# Fitting a minibinder to NADH-quinone oxidoreductase subunit C

A tyrosine on a helix, offering both an aromatic ring and a hydroxyl group, marks this site on NADH-quinone oxidoreductase subunit C from Chloroflexota. The binder is a 64-residue protein built from two helices. All structures and shifts in binding described here are computed, not measured.

Target sequence: MHAKLAISEIVEQLKTSFSDHVDEVVEFRGDTTVVVKAEGLIDVLTQLRHGDGMKFNLLSDLSAIDYYPNEPRFHVIYTLFSIAYNQGLRIKALTGDDNPHLPTVTSIWPSADYAEREVFDLFGVVFDGHPDPRRILMPHDWTGHPLRKDYPLGYEEVQFSFNYERVQSQKPHPKE

Starting binder: DSEEARYFFMIARKFLYVEDIIYDKIKSMSEEEKEEAIEKMEEAVEYLNEFNPEKALKILLSLL

A model of the two together, with the target as the first chain:
Amino acid sequence: MHAKLAISEIVEQLKTSFSDHVDEVVEFRGDTTVVVKAEGLIDVLTQLRHGDGMKFNLLSDLSAIDYYPNEPRFHVIYTLFSIAYNQGLRIKALTGDDNPHLPTVTSIWPSADYAEREVFDLFGVVFDGHPDPRRILMPHDWTGHPLRKDYPLGYEEVQFSFNYERVQSQKPHPKE
Amino acid sequence: DSEEARYFFMIARKFLYVEDIIYDKIKSMSEEEKEEAIEKMEEAVEYLNEFNPEKALKILLSLL
């Protein structure tokens, strides 16, 4: 059995092993967040999942924040936990407004499947290589991503039979 | 299916809540009992990754 690494030791190993991909380490109120470039995300997460003294076998949360109009617009947060060592670490990946995408982490934590579909559905971040990238909360034919800060209010109405006329009147018209 | 995914998320949130309670409880256990509890919790995480959140939660609840 390999000895537990403290979070500070884990961070130093990530900075040494992935120096080109670790952008920032933020510590706030006992929570450590490591900001990682998209290009290095899978390598960093794979090390955390399997590394001696790390063993973050639980992805306890996967969420996104839309910082519109700031760039990079989308911050995706991976909340990791090690059952064996009873410790957590957050990884943040950034992706911009133009073609927002990150690699899927479902090969590392299969349970990320639904969470990645949820983030895509609500924010429009694409997870490259996801095994089943269908929308999960909204209908298949839904237009737009309702948790984006620039999402039009009219697109939030579900098309019910009694609301059909109001929804059609709010759609953009070709006027040019 | 959207209802299947919503059900998965609902159970997964209960899993995380029960997990926190278990860590408080294992502080008072012997080292052997802690090791057995950790093994069951790791087994429970495996069921979560196999999309069987009910069995995952059932395993955690057995530790209470």

Each variant is compared with the parent sequence, the best design up to that point. Changes are always made in the binder.

## The aromatic contacts

What happens with leucine in place of Tyr23 and tyrosine in place of Phe51? Tyr23 lies against target Phe81 and Asn86 and hydrogen-bonds to the Ile83 backbone, while Phe51, in a loop, covers target Pro110, Ser111, Asp113 and Tyr114. Predicted affinity falls. No reliable bound structure emerges, so neither change can be singled out.

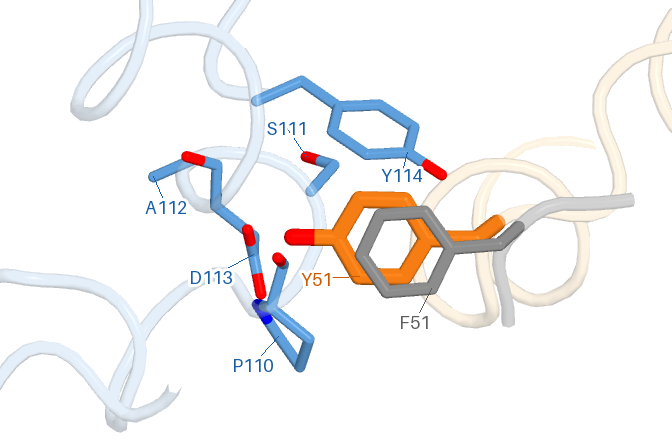
Tyrosine (orange) in place of Phe51 (gray), with the variant overlaid on the earlier pose, beside target residues Pro110 to Tyr114 (blue). Dashes in these pictures mark polar contacts in a single prediction; the text follows the consensus of the predictions, so the two can differ.

How does the binder fare with tyrosine in place of Phe9 and threonine in place of Ile38? Phe9, on the first helix, rests on target Tyr114, Ala115 and Glu118; Ile38, on the second, grazes target Ile83 and Ala84. This variant is a poorer predicted binder. Its placement is uncertain, but both changes add hydroxyls that may be costly to bury.

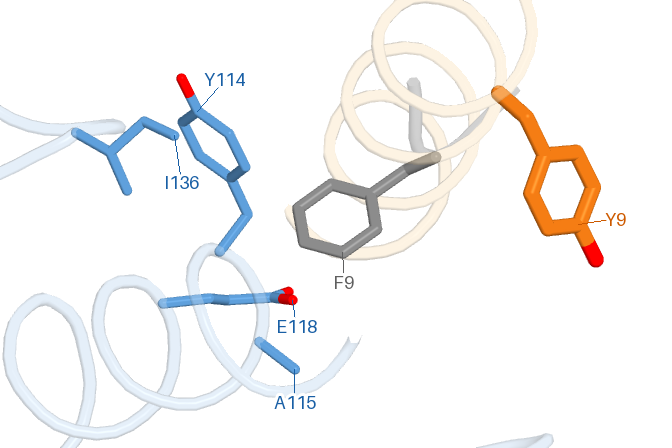
Tyrosine in place of Phe9, near target Tyr114, Ala115, Glu118 and Ile136.

What about methionine in place of both Ile26 and Phe51? Ile26, on the first helix, has no lasting target contact, and Phe51 covers the patch around target Ser111. Predicted affinity rises sharply, and both changes enter the parent sequence. Met51 settles on target Ser111 and Tyr114, while Met26 finds no steady partner. Binder Phe8 gains contact with target Ser111, binder Glu46 forms a salt bridge with target Arg49, and binder Asn49 shifts a hydrogen bond from the backbone of target Ser111 to that of Asn57. Flexible Met51 may let the helices seat better, though its effect is not isolated.

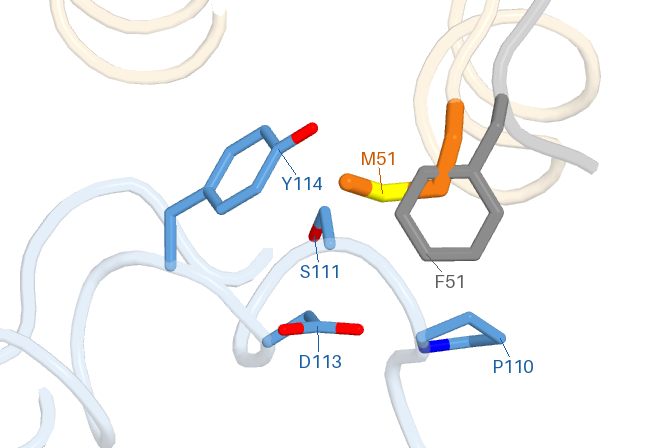
Methionine in place of Phe51, beside target Pro110, Ser111, Asp113 and Tyr114.

What follows from leucine in place of Phe15 and serine in place of Met51? Phe15, on the first helix, brushes target Leu58, and Met51 meets target Ser111 and Tyr114. The variant is expected to be a far weaker binder. No dependable pose shows why, though serine may be too small and polar to stand in for methionine.

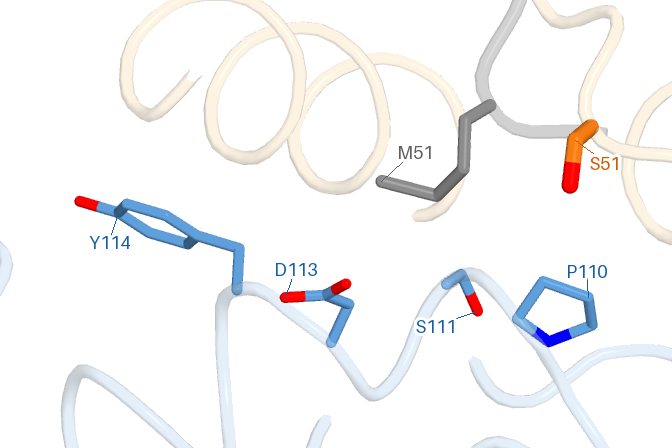
Serine in place of Met51, with target Pro110, Ser111, Asp113 and Tyr114.

## The second helix and the amino-terminal end

How do alanine in place of Glu42 and phenylalanine in place of Leu48 affect the second helix? Glu42 leans on target Ile83, while Leu48 only skims target Leu58 and Ser111. The design underperforms badly in silico. Phe48 makes fuller contact with those two residues, but Ala42 scarcely reaches the target. Binder Glu4 also loses its hold on target Tyr114, as does binder Asn49 on target Pro110. Lost packing at position 42, displacement by the bulky ring, or both could be responsible.

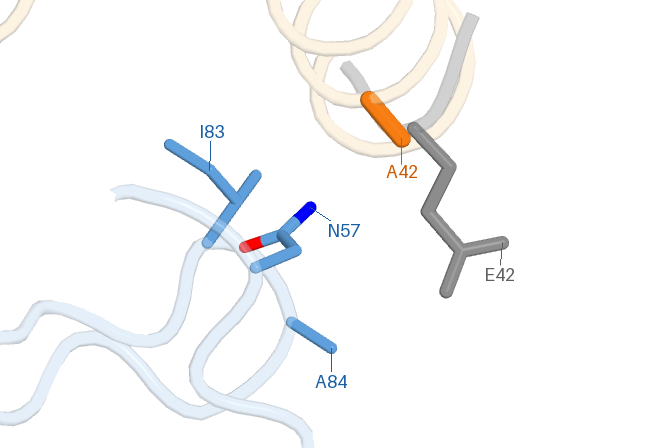
Alanine in place of Glu42, near target Asn57, Ile83 and Ala84.

What does glycine in place of Asp1 do? This terminal aspartate forms salt bridges with target Arg117 and Arg134. Predicted affinity is about the same, and the parent sequence stays. Gly1 just grazes target Ile136, and binder Glu4 lets go of target Tyr114. Salt bridges at a mobile, exposed chain end probably contribute little.

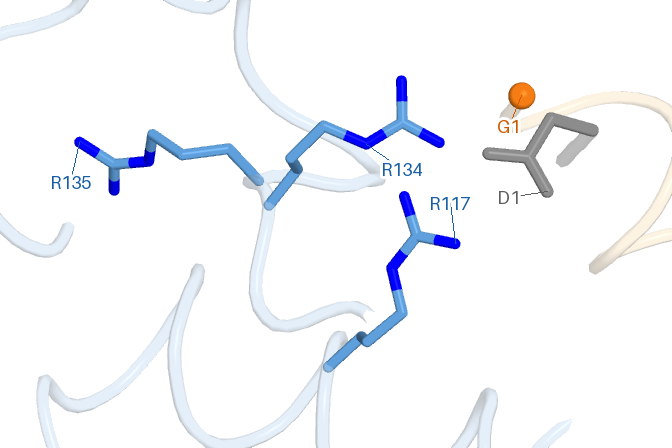
Glycine in place of Asp1, near target Arg117, Arg134 and Arg135.

And leucine in place of Phe9? The ring sits against target Tyr114, Ala115 and Glu118. This variant is predicted to bind more weakly. Leu9 keeps only Tyr114 of those partners. Binder Phe15 gains contact with target Leu58, but the salt bridge to target Arg49 disappears and binder Met51 leaves target Ser111. Leucine seems unable to match the ring's broad nonpolar surface.

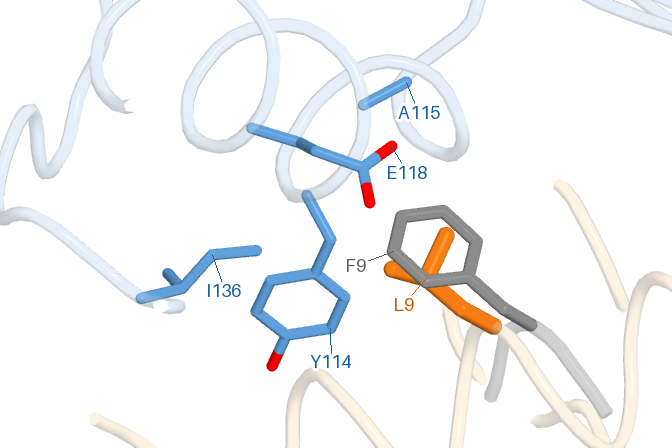
Leucine in place of Phe9, with target Tyr114, Ala115, Glu118 and Ile136.

What comes of aspartate in place of Ala5 with phenylalanine in place of Leu48? Ala5, on the first helix, nestles against target Tyr114 and Ile136; Leu48 lightly touches target Leu58 and Ser111. Predicted affinity falls steeply. Asp5 pairs with target Arg117, Phe48 presses on Leu58 and Ser111, and binder Glu42 gains hydrogen bonds. However, binder Glu4 and Phe8 lose target Tyr114 and Ser111, respectively. A charge may suit alanine's nonpolar niche poorly, though Phe48, present in both this and an earlier large loss, is also suspect.

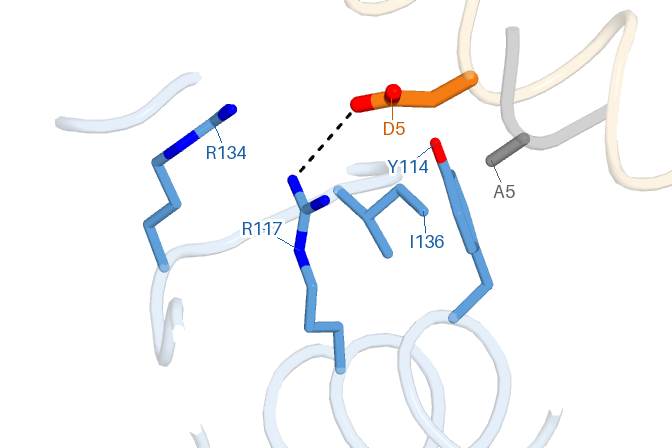
Aspartate in place of Ala5, among target Tyr114, Arg117, Arg134 and Ile136.

## Along the first helix

What is the effect of lysine in place of Ala12 and serine in place of Glu39? Neither original residue, on the first and second helix respectively, keeps contact with the target. The variant is predicted to bind more tightly and becomes the parent sequence. Lys12 lies along target Ser60 and hydrogen-bonds to the backbone of Leu59 and Ser60, while Ser39 has no stable partner. Binder Leu16 eases off target Ser60, and binder Glu4 off target Tyr114. Lysine's reach to the strand's carbonyls is the likelier cause of the gain, although the changes are not tested separately.

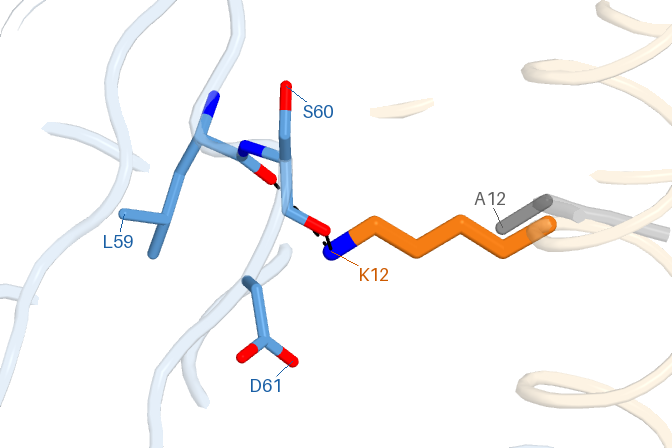
Lysine in place of Ala12, beside target Leu59, Ser60 and Asp61.

How about phenylalanine in place of Leu16 and arginine in place of Glu46? Leu16 now skims target Leu58 and Ser60, and Glu46 pairs with target Arg49 from the second helix. The result is a much poorer predicted binder. Phe16 makes closer contact with Leu58 and Ser60, but Arg46 holds nothing. Reversing the charge near an arginine plausibly hurts, and the larger ring may add crowding.

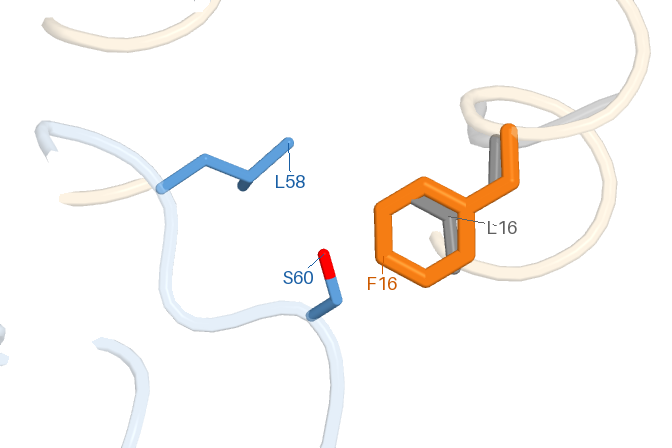
Phenylalanine in place of Leu16, beside target Leu58 and Ser60.

What happens with leucine in place of Asp1 and tyrosine in place of Phe8? Here Asp1 only brushes target Arg117, while Phe8 rests on target Ser111 and Tyr114. The variant underperforms in silico. Binder Leu1 and Ser2 form backbone hydrogen bonds with target Ile136, and Leu1 meets target Leu137, but Tyr8 loses target Ser111. The added hydroxyl may unsettle the ring more than the new terminal contacts can offset.

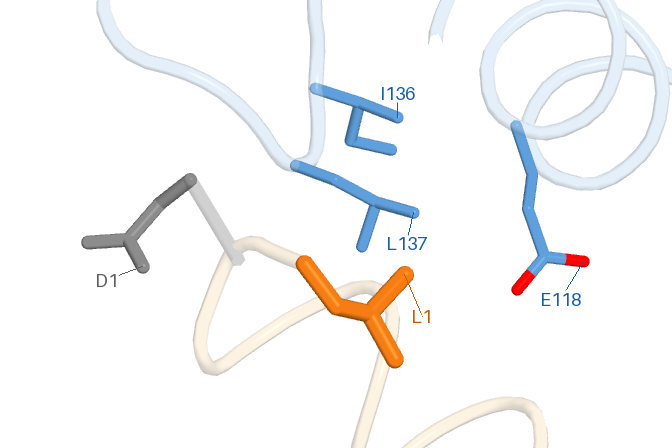
Leucine in place of Asp1, with the old binder overlaid on the new pose, near target Glu118, Ile136 and Leu137.

What does tyrosine in place of both Phe8 and Phe9 do? Both rings touch target Tyr114, with Phe8 also on target Ser111 and Phe9 on target Ala115. This design is expected to be a weaker binder. Tyr9 reaches target Glu118 and hydrogen-bonds to the Ala115 backbone, but Tyr8 again loses Ser111. Binder Asn49 leaves target Pro110 and trades its bond to the Ser111 side chain for one between backbones. Every variant with tyrosine at either position loses ground, suggesting that plain rings fit better.

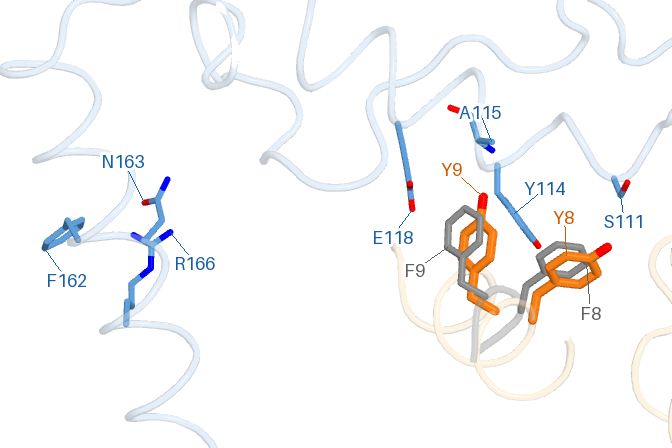
Tyrosine in place of Phe8 and Phe9, with target residues including Ser111, Tyr114, Ala115 and Glu118.

## The patch around target Phe81 and Ile83

What results from glycine in place of Asp1 and phenylalanine in place of Tyr23? Asp1 grazes target Arg117; Tyr23, on the first helix, contacts target Phe81 and Asn86 and bonds to the Ile83 backbone. Predicted affinity holds about level, and neither change is kept. Gly1 brushes target Ile136, while Phe23 exchanges the hydrogen bond for packing against Ile83, perhaps an even trade.

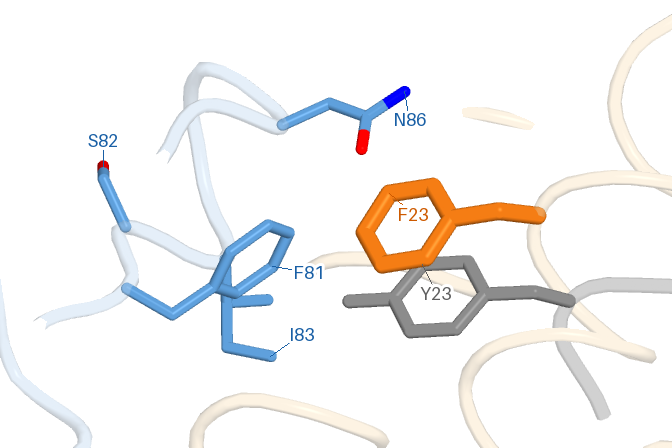
Phenylalanine in place of Tyr23, beside target Phe81, Ser82, Ile83 and Asn86.

And phenylalanine in place of Tyr23 alone? This removes only the hydroxyl that bonds to target Ile83. Predicted binding is again essentially unchanged, so tyrosine stays. Phe23 lies against target Phe81, Ile83 and Asn86, suggesting that the ring can do the work unaided.

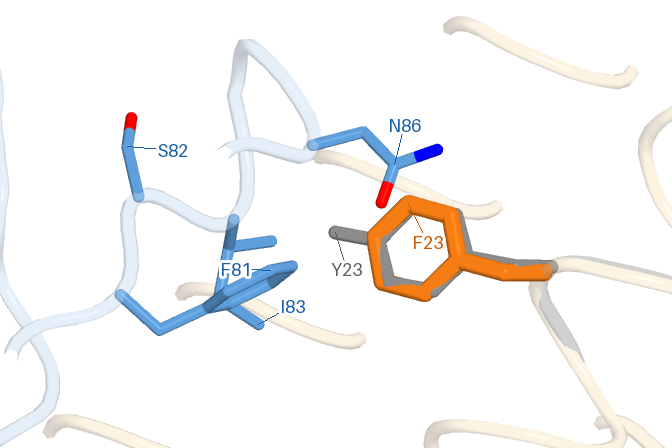
Phenylalanine in place of Tyr23, with target Phe81, Ile83 and Asn86 nearby.

How do isoleucine in place of Phe9 and histidine in place of Tyr23 fare? Phe9 touches target Tyr114 and Ala115, and Tyr23 engages target Phe81, Ile83 and Asn86. The variant is predicted to bind far more weakly. His23 keeps those partners and the hydrogen bond, and binder Leu16 closes on target Leu58 and Ser60, but Ile9 makes no lasting contact. That points toward position 9, although the more polar histidine may share the cost.

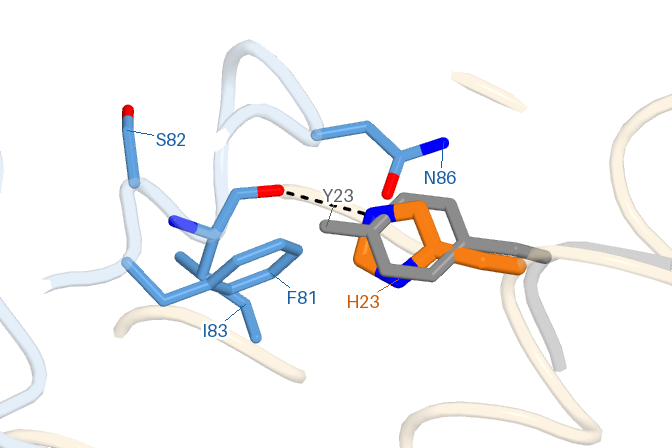
Histidine in place of Tyr23, beside target Phe81, Ser82, Ile83 and Asn86.

What about lysine in place of Glu19? This first-helix glutamate lies against target Phe81 and Ile83. The variant outperforms the parent sequence in silico, and the change is kept. Lys19 retains both contacts and adds target Leu58, on which binder Phe15 now also rests. Lysine's longer hydrocarbon stem probably suits this nonpolar patch while leaving its charge in water.

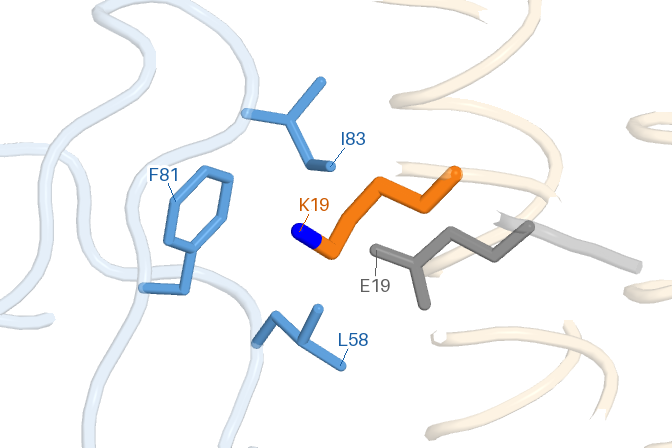
Lysine in place of Glu19, against target Leu58, Phe81 and Ile83.

## The whole interface

The best design carries Lys12, Lys19, Met26, Ser39 and Met51. It has a confidently modelled interface and is expected to be a far stronger binder than the start.

Its sequence: DSEEARYFFMIKRKFLYVKDIIYDKMKSMSEEEKEEAISKMEEAVEYLNEMNPEKALKILLSLL

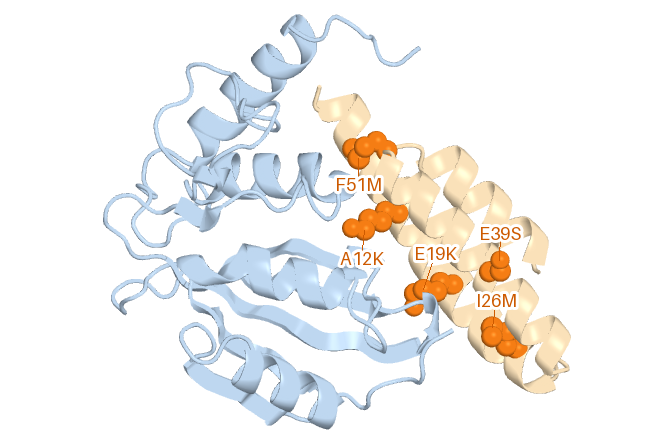
The final complex, with the target pale blue, the binder pale orange and side chains that differ from the start as orange spheres.

What does this target want from a binder? Around target Tyr114, the predictions favor nonpolar side chains: phenylalanine at binder position 9 and, on evidence from paired changes, phenylalanine at 8, alanine at 5 and methionine at 51. They favor lysine at 12 to reach the backbone of target Leu59 and Ser60, lysine at 19 across target Leu58, Phe81 and Ile83, and either tyrosine or phenylalanine at 23. On the binder's second helix, Ile38, Met41, Glu42 and Val45 surround target Ile83, Glu46 pairs with target Arg49, and Asn49 bonds to target Asn57 and Ser111.

The predictions disfavor aliphatic replacements at position 9. They also weigh against variants with hydroxyls on the rings at 8 and 9, aspartate at 5, arginine at 46, phenylalanine at 48 or serine at 51, though none of these is tested alone. Extra contacts appear to be worth little when they disturb those around target Ser111 and Tyr114.